# A nanobody against a heme-binding protein from Pseudomonadota

The target, a bacterial heme-binding protein: MSLELASKAVDGAIKDCRKKGYSVAVAVVDRGGNVTALLRDRFAGPHTIETAIRKAWTANSFRQSTAVLAGMLKEGRIPDQVQHNPGALLVGGGLVITAQGETLGGIGVSGAPPGSSERDSIDGACAEAGLAAIWEDLELAE

The starting nanobody: DVQLQESGGGLVQAGGSLRLSCAASGSILSLFMMGWWRQAPGKEREFVARIDKDGDITLADSVKGRFTISIDSAENTLALQMNRLKPEDTAVYYCFAFKGQPYWGQGTQVTVSS

Here is the predicted structure of the unmutated complex.
């Protein structure tokens, strides 16, 4: 995934959260878990930078949204010790970036309040808007 | 995983109308957005219409004023009403949905004869 697409995804997620009245940090990581793009909106707390990175890393590494992982943890389907991995954060707001059946990386958003449930993460909805901004370019790539 | 199934395609005379429908597995209201794309023979797949979770609608310039997209939450379906059809609208029409990634239906053929 190119820097240009990673930047576009980050921008799309920030804009969606702004539309909802929230300032967030957004990170995209590549398949190796390295940050490719990061933006923090001016009112997002400094803690949101690391949180967004860890959500993106977690979604990429586990190949699953962090909201689903949080649910699995709550249901006892994965060990609590997974949360002790220094890079892991099993909290909604991280999504896998997928194109044509391949994992390309992850996107993470941090700074919006909790949703109505762990599976209705506001950070996750903003991350989804970021992916929606680039999906056409990803699907039409040769 | 989202599964999509189109219906309502067929042969129609120029100036006529067709209504396409798309059934989704799971709740259609849980999707970030849904829409329609089409592909004519020998051409790239092109955007037709989408509706997002907030109800915001986007239409391609080539179909504005002729096509209408809507969601029927009671039937759990997406619809595309196509009016004043032209031979240029002949294509396979694909339903798509977005939930973290795009999902595609198998397509339904629309043929507009002159």
């Amino acid at each position: 995934m190119s820097l240009e697409l990673a930047s576009k995804a980050v921008d799309g997620a920030i804009k969606d959260c702004r539309k909802k009245g929230y300032s967030v940090a957004v990170a995209v990581v590549d398949r190796g878990g390295n940050v490719t793009a990061l933006l923090r909106d001016r009112f997002a707390g400094p803690h949101t930078i690391e949180t967004a990175i860890r959500k993106a890393w977690t979604a990429n590494s586990f190949r699953q949204s962090t909201a689903v992982l949080a649910g699995m943890l709550k249901e006892g389907r994965i060990p609590d010790q997974v949360q002790h991995n220094p890079g892991a954060l099993l909290v909604g707001g991280g999504l896998v970036i997928t194109a044509q059946g391949e994992t390309l990386g992850g996107i993470g958003v941090s700074g919006a309040p909790p949703g109505s449930s762990e599976r209705d993460s506001i950070d996750g909805a903003c991350a989804e808007a970021g992916l929606a901004a680039i999906w056409e370019d990803l699907e039409l790539a040769e | 995983d989202v599964q999509l199934q189109e219906s309502g395609g067929g042969l129609v005379q120029a100036g006529g109308s067709l209504r396409l429908s798309c059934a989704a597995s799971g709740s259609i209201l849980s999707l970030f957005m849904m829409g329609w794309w089409r592909q004519a023979p020998g051409k790239e797949r092109e955007f037709v219409a989408r509706i997002d979770k907030d109800g915001d609608i986007t239409l391609a310039d080539s179909v504005k004023g002729r096509f209408t997209i809507s969601i029927d939450s009671a039937e759990n379906t997406l619809a595309l009403q196509m009016n004043r059809l032209k031979p240029e609208d002949t294509a396979v029409y694909y339903c798509f949905a977005f939930k973290g990634q795009p999902y595609w239906g198998q397509g339904t053929q629309v043929t507009v004869s002159s």

The site centred on a helical surface of the target, where Leu131, Ala132 and Trp135 offered nonpolar contact among the acidic Glu128, Glu136 and Glu139. In the starting nanobody, Met33 of CDR1, Phe96, Phe98 and Pro102 of CDR3, and the framework residues Trp37 and Trp104 gathered around target Trp135, while Phe32 of CDR1 lay farther along the helix. Residues are numbered sequentially along each chain, not by an antibody scheme.

All structures and binding effects described here were predicted by computation, not measured in a laboratory. Each mutant was made from the current lead, the best design up to that point, and compared with it. Substitutions always refer to the nanobody.

## The loops along the helix

The first mutant, p.Phe98Pro, was predicted to bind worse. Phe98 had rested against target Glu128, Leu131, Ala132 and Trp135, and with proline the complex could not be modelled reliably. Proline has far less nonpolar surface and constrains the backbone, and either could have unsettled CDR3.

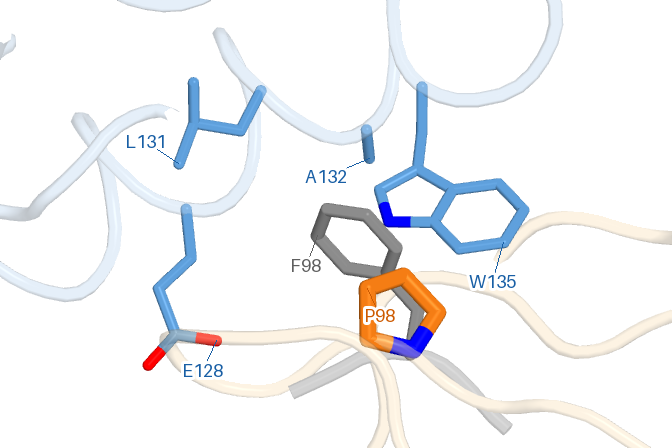
Substitution p.Phe98Pro near target Glu128, Leu131, Ala132 and Trp135, with the old side chain in gray, the new one in orange and target residues in blue. Throughout, dashed lines are the polar contacts of just the one model drawn; the text goes by what most predictions agree on, which may be fewer bonds.

The substitution p.Pro102Tyr was predicted to be deleterious. The compact proline had fitted against target Trp135 and Glu139, whereas the mutant had no dependable binding geometry. A large aromatic ring may have been too much for this space.

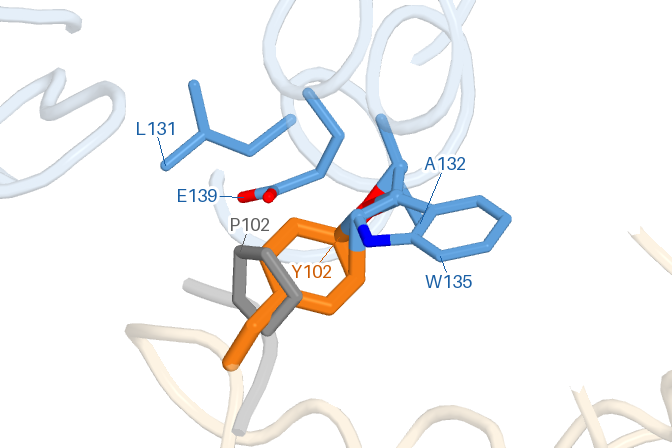
Substitution p.Pro102Tyr with target Leu131, Ala132, Trp135 and Glu139.

Together, p.Phe98Asn and p.Lys99Tyr were expected to reduce affinity, and they left the nanobody's placement uncertain. Lys99 had only grazed target Glu128, so loss of the well-packed Phe98 ring was the likelier cause, although the pair did not separate the two effects.

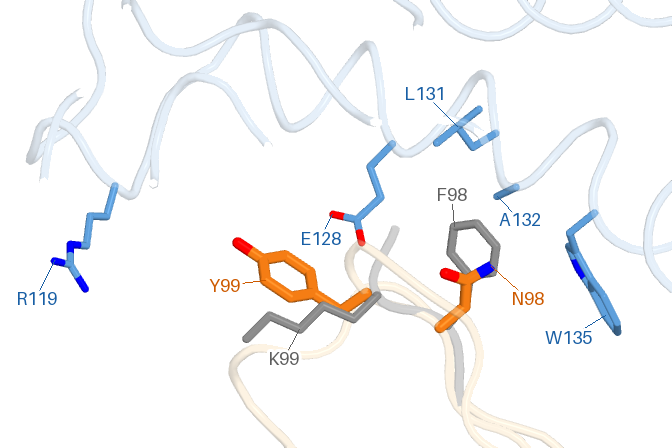
Substitutions p.Phe98Asn and p.Lys99Tyr, laid onto the earlier design's pose, with target Arg119, Glu128, Leu131, Ala132 and Trp135.

In CDR1, p.Phe32Tyr reduced predicted binding. Phe32 had covered target Glu128, Ala129 and Ala132. Tyrosine adds only a hydroxyl group, yet no reliable complex emerged, and the contacts did not explain why.

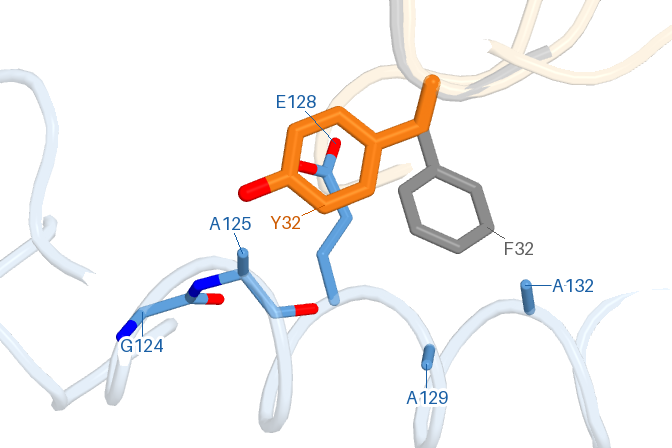
Substitution p.Phe32Tyr, laid onto the earlier design's pose, with target Gly124, Ala125, Glu128, Ala129 and Ala132.

The p.Pro102Gln mutant was predicted to bind worse, with its position on the target unresolved. Glutamine is longer, more polar and more flexible than proline, and perhaps fitted less well against target Trp135 and Glu139.

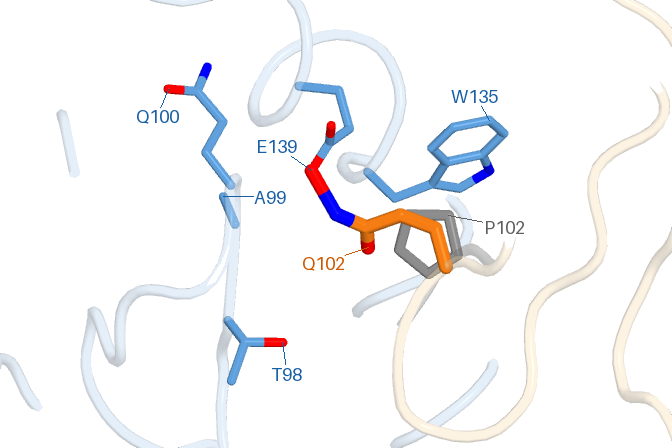
Substitution p.Pro102Gln with target Thr98, Ala99, Gln100, Trp135 and Glu139.

Predicted binding was also reduced by p.Phe98Glu, which gave no trustworthy model. A carboxylate here would face the nonpolar Leu131 and Ala132 of the target, close to the like charge of Glu128. All the replacements at position 98 had removed the aromatic ring, suggesting that this patch needed broad hydrophobic cover. The starting design remained the current lead.

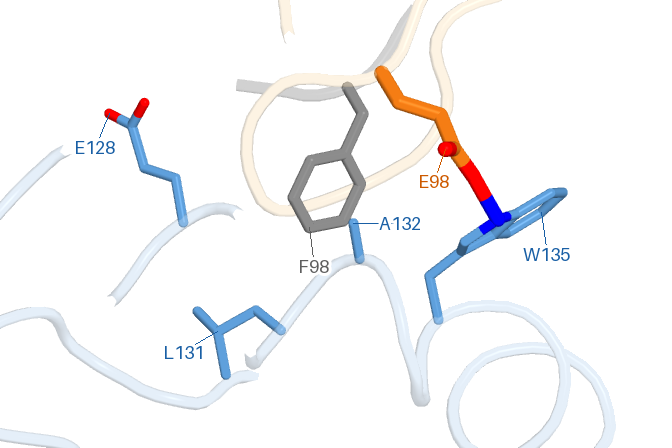
Substitution p.Phe98Glu with target Glu128, Leu131, Ala132 and Trp135.

## CDR1 and position 102

The substitution p.Met33Glu was expected to enhance affinity, and this mutant became the current lead. Met33 had packed against target Trp135, whereas glutamate made only glancing contact. Elsewhere, nanobody Lys53 came near target Lys20, a pairing of like charges. Neither change accounted for the predicted gain.

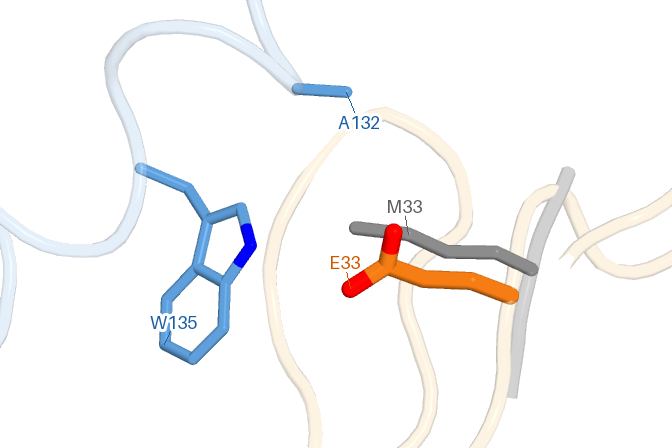
Substitution p.Met33Glu with target Ala132 and Trp135.

A mutant combining p.Phe32Leu and p.Pro102Leu was predicted to bind far worse and could not be placed with confidence. It lost the flat ring over target Glu128, Ala129 and Ala132, and introduced a bulkier side chain where proline had met Trp135 and Glu139. Either change could have been responsible.

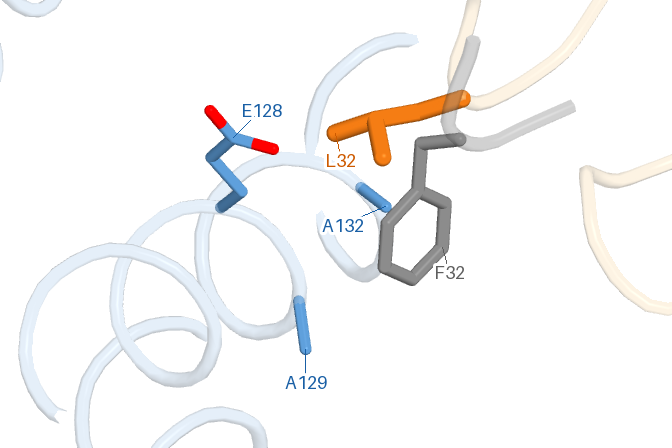
Substitution p.Phe32Leu with target Glu128, Ala129 and Ala132.

The pair p.Phe32Ile and p.Pro102Glu was likewise predicted to be strongly deleterious, again without a reliable complex. Branched isoleucine might have covered the target's alanines poorly, and Glu102 might have been repelled by target Glu139. Their contributions could not be separated.

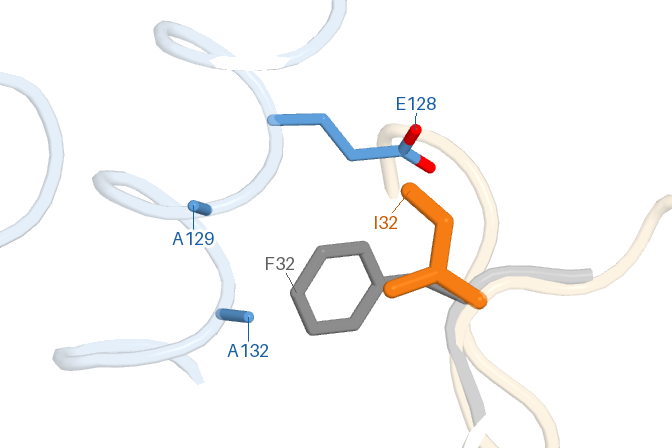
Substitution p.Phe32Ile, laid onto the earlier design's pose, with target Glu128, Ala129 and Ala132.

## Around target Glu128

With p.Gly100Ser in CDR3, predicted binding was essentially unchanged. Serine preserved the backbone hydrogen bond to target Glu128 and added a bond from its side chain, while nanobody Phe98 lost contact with that glutamate. The changes may have offset each other, and a hydrogen bond at a protein surface often gains little because it replaces bonds to water. Gly100 was kept.

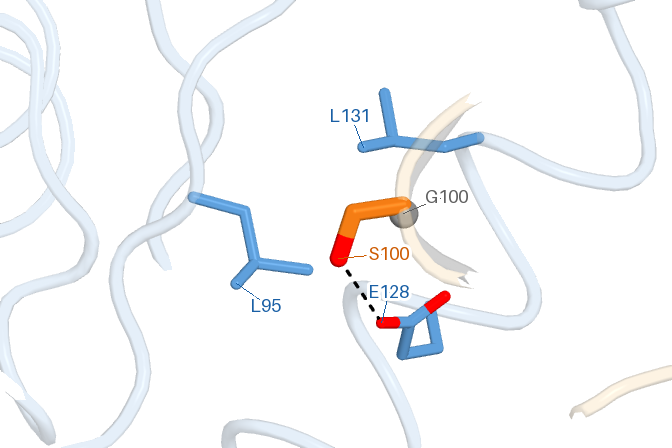
Substitution p.Gly100Ser with target Leu95, Glu128 and Leu131.

Introduced now alongside Glu33, p.Phe32Tyr was predicted to bind better and was carried forward. Tyrosine covered the same target residues as phenylalanine, Glu128, Ala129 and Ala132, while Phe98 ceased to pack against Glu128. No new bond explained the gain. The same substitution had been predicted to be deleterious beside Met33, so its effect appeared to depend on its neighbour.

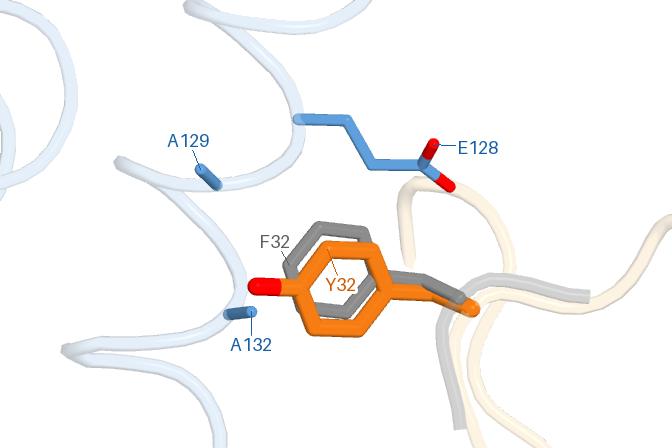
Substitution p.Phe32Tyr with target Glu128, Ala129 and Ala132.

The next substitution, p.Tyr32Leu, was expected to reduce affinity sharply, and the mutant had no well-defined pose. Alanines leave a helix surface shallow, and a flat ring probably covered target Ala129 and Ala132 better than leucine could. This single change suggested that losing the ring could have sufficed to impair the earlier Leu32 and Ile32 double mutants.

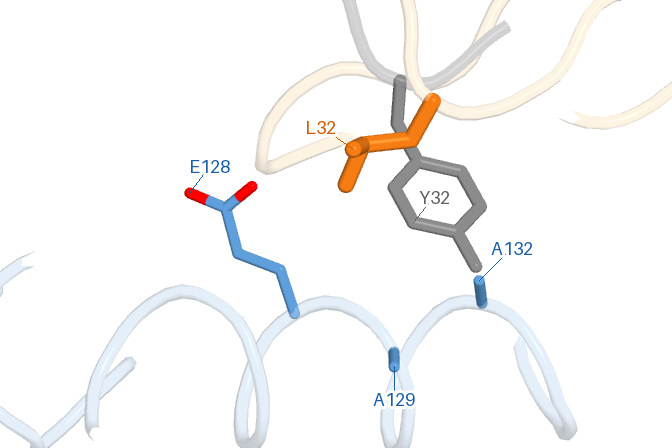
Substitution p.Tyr32Leu with target Glu128, Ala129 and Ala132.

## The Trp135 cluster and neighbouring CDR1

Predicted binding was improved by p.Phe96Ile, which entered the current lead. Isoleucine packed against target Trp135 as phenylalanine had, so an aromatic ring was not essential here. Nanobody Glu33 also came close to target Glu136, an ordinarily unfavourable pairing. A subtle repacking around the tryptophan may have outweighed it, but the contacts did not establish this.

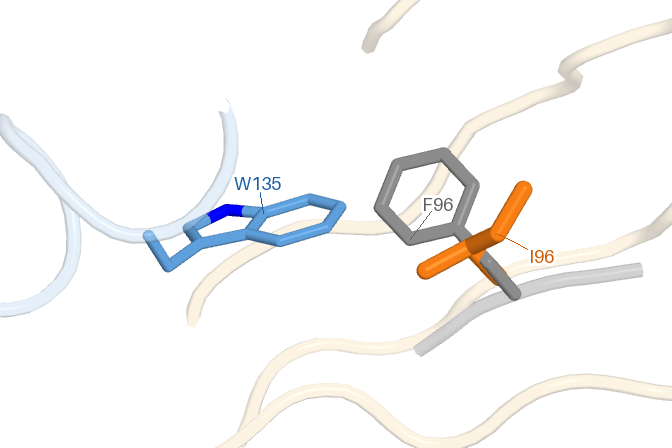
Substitution p.Phe96Ile with target Trp135.

The reversion p.Tyr32Phe was predicted to bind worse. Both rings lay on target Glu128, Ala129 and Ala132, so the contacts offered no explanation. The result nevertheless supported a preference for tyrosine when Glu33 was present.

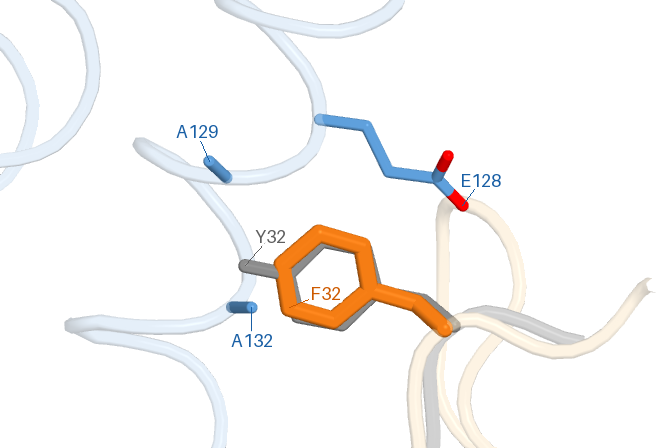
Substitution p.Tyr32Phe with target Glu128, Ala129 and Ala132.

Combining p.Glu33Met with p.Lys99Arg greatly reduced predicted binding and left no credible pose. In the current lead, Glu33 formed a hydrogen bond to target Trp135, which methionine could not readily replace, while Lys99 scarcely reached target Glu128. The mutant also recreated the Tyr32 and Met33 pairing that had fared poorly before. Position 33 was therefore the stronger suspect, although arginine could not be excluded.

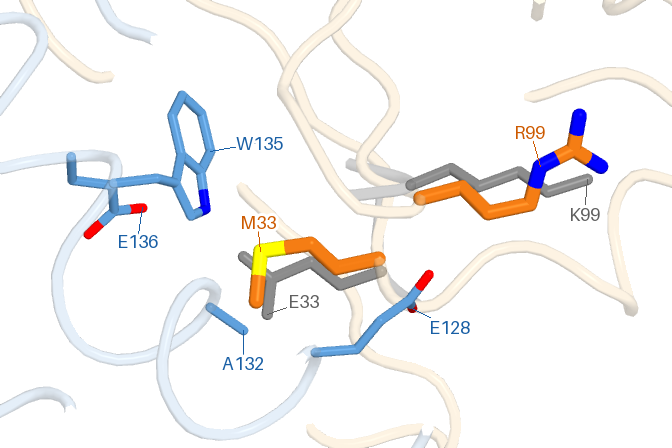
Substitutions p.Glu33Met and p.Lys99Arg with target Glu128, Ala132, Trp135 and Glu136.

The double substitution p.Ile96Tyr and p.Pro102Ala was predicted to be beneficial, and both changes were retained. Tyr96 maintained packing against target Trp135, and Ala102 against Trp135 and Glu139. Framework Trp104 gained contact with target Leu140, while Glu33 lost its hydrogen bond to Trp135. Unlike the earlier replacements for Pro102, alanine is small and may have allowed closer seating, but neither substitution could be credited alone.

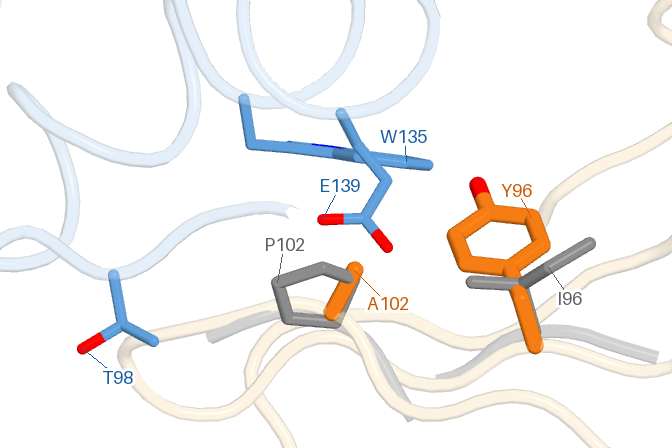
Substitutions p.Pro102Ala and p.Ile96Tyr with target Thr98, Trp135 and Glu139.

The p.Glu33Tyr mutant was predicted to bind much worse and yielded no reliable complex. Removing the negative charge beside target Glu136 might have seemed helpful, but tyrosine may have crowded the space near Trp135. As methionine had also fared worse than glutamate, a larger or less polar side chain seemed ill-suited here.

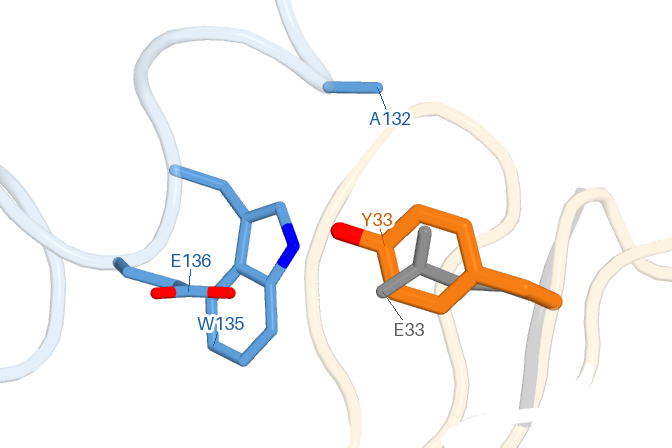
Substitution p.Glu33Tyr, laid onto the earlier design's pose, with target Ala132, Trp135 and Glu136.

Together, p.Tyr32Phe and p.Tyr96Asn were expected to reduce affinity. Phe32 kept the contacts with target Glu128, Ala129 and Ala132, Asn96 still touched Trp135, and Glu33 regained its hydrogen bond to that tryptophan. The restored bond was evidently not enough. Asparagine offers less packing surface than tyrosine, but Phe32 alone had already reduced predicted binding in an earlier lead, leaving the role of Asn96 uncertain.

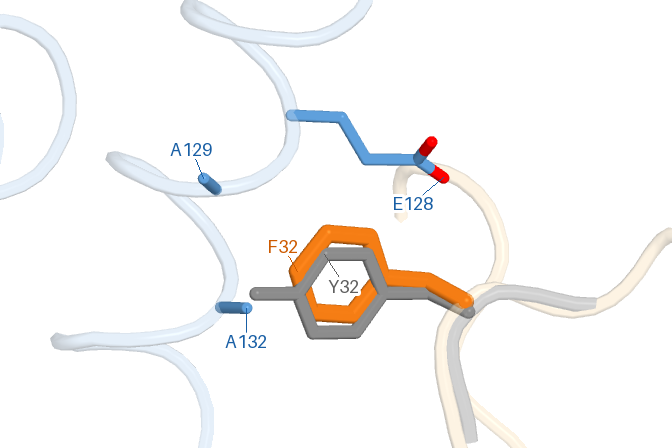
Substitution p.Tyr32Phe with target Glu128, Ala129 and Ala132.

## The complete interface

The best design carried p.Phe32Tyr, p.Met33Glu, p.Phe96Tyr and p.Pro102Ala. It was predicted to bind far better than the starting nanobody, with a confidently modelled interface.

Its sequence was: DVQLQESGGGLVQAGGSLRLSCAASGSILSLYEMGWWRQAPGKEREFVARIDKDGDITLADSVKGRFTISIDSAENTLALQMNRLKPEDTAVYYCYAFKGQAYWGQGTQVTVSS

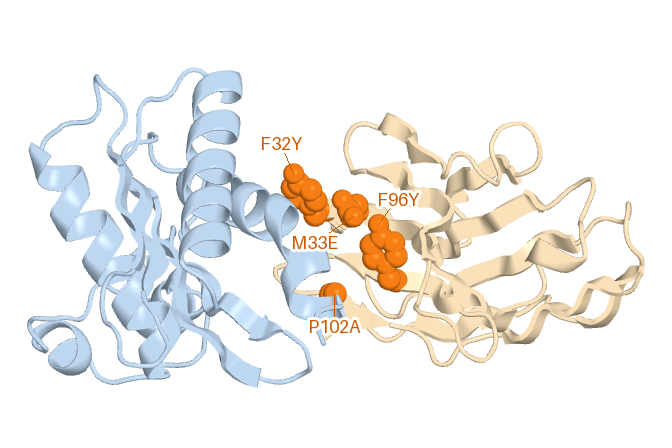
The whole final complex, with the target in pale blue, the nanobody in pale orange and side chains that differ from the start as orange spheres.

The predictions favoured a binder that enclosed target Trp135, here with Tyr96, Phe98, Ala102 and Trp104. Position 98 was best left as phenylalanine, which also covered target Leu131 and Ala132. Position 96 accepted either aliphatic or aromatic packing, while position 102 appeared to need a compact residue. Over target Glu128, Ala129 and Ala132, position 32 called for an aromatic ring, preferably tyrosine when glutamate occupied position 33. That glutamate was favoured despite its proximity to target Glu136, for reasons the contacts left unclear.

Unchanged residues completed the modelled interface. Nanobody Arg50 formed a salt bridge with target Glu136, the Gly100 backbone bonded to Glu128, and Gln101 rested on Thr98 of a target strand. From the framework, Trp37 packed against target Glu136 and Leu140, while Trp104 reached Glu139 and Leu140 and hydrogen-bonded to the former.

The predictions argued against proline or polar residues at position 98, aliphatic residues at 32, methionine or tyrosine at 33, and long or bulky side chains at 102. They gave little reason to pursue an extra hydrogen bond for its own sake, and favoured judging positions 32 and 33 as a pair.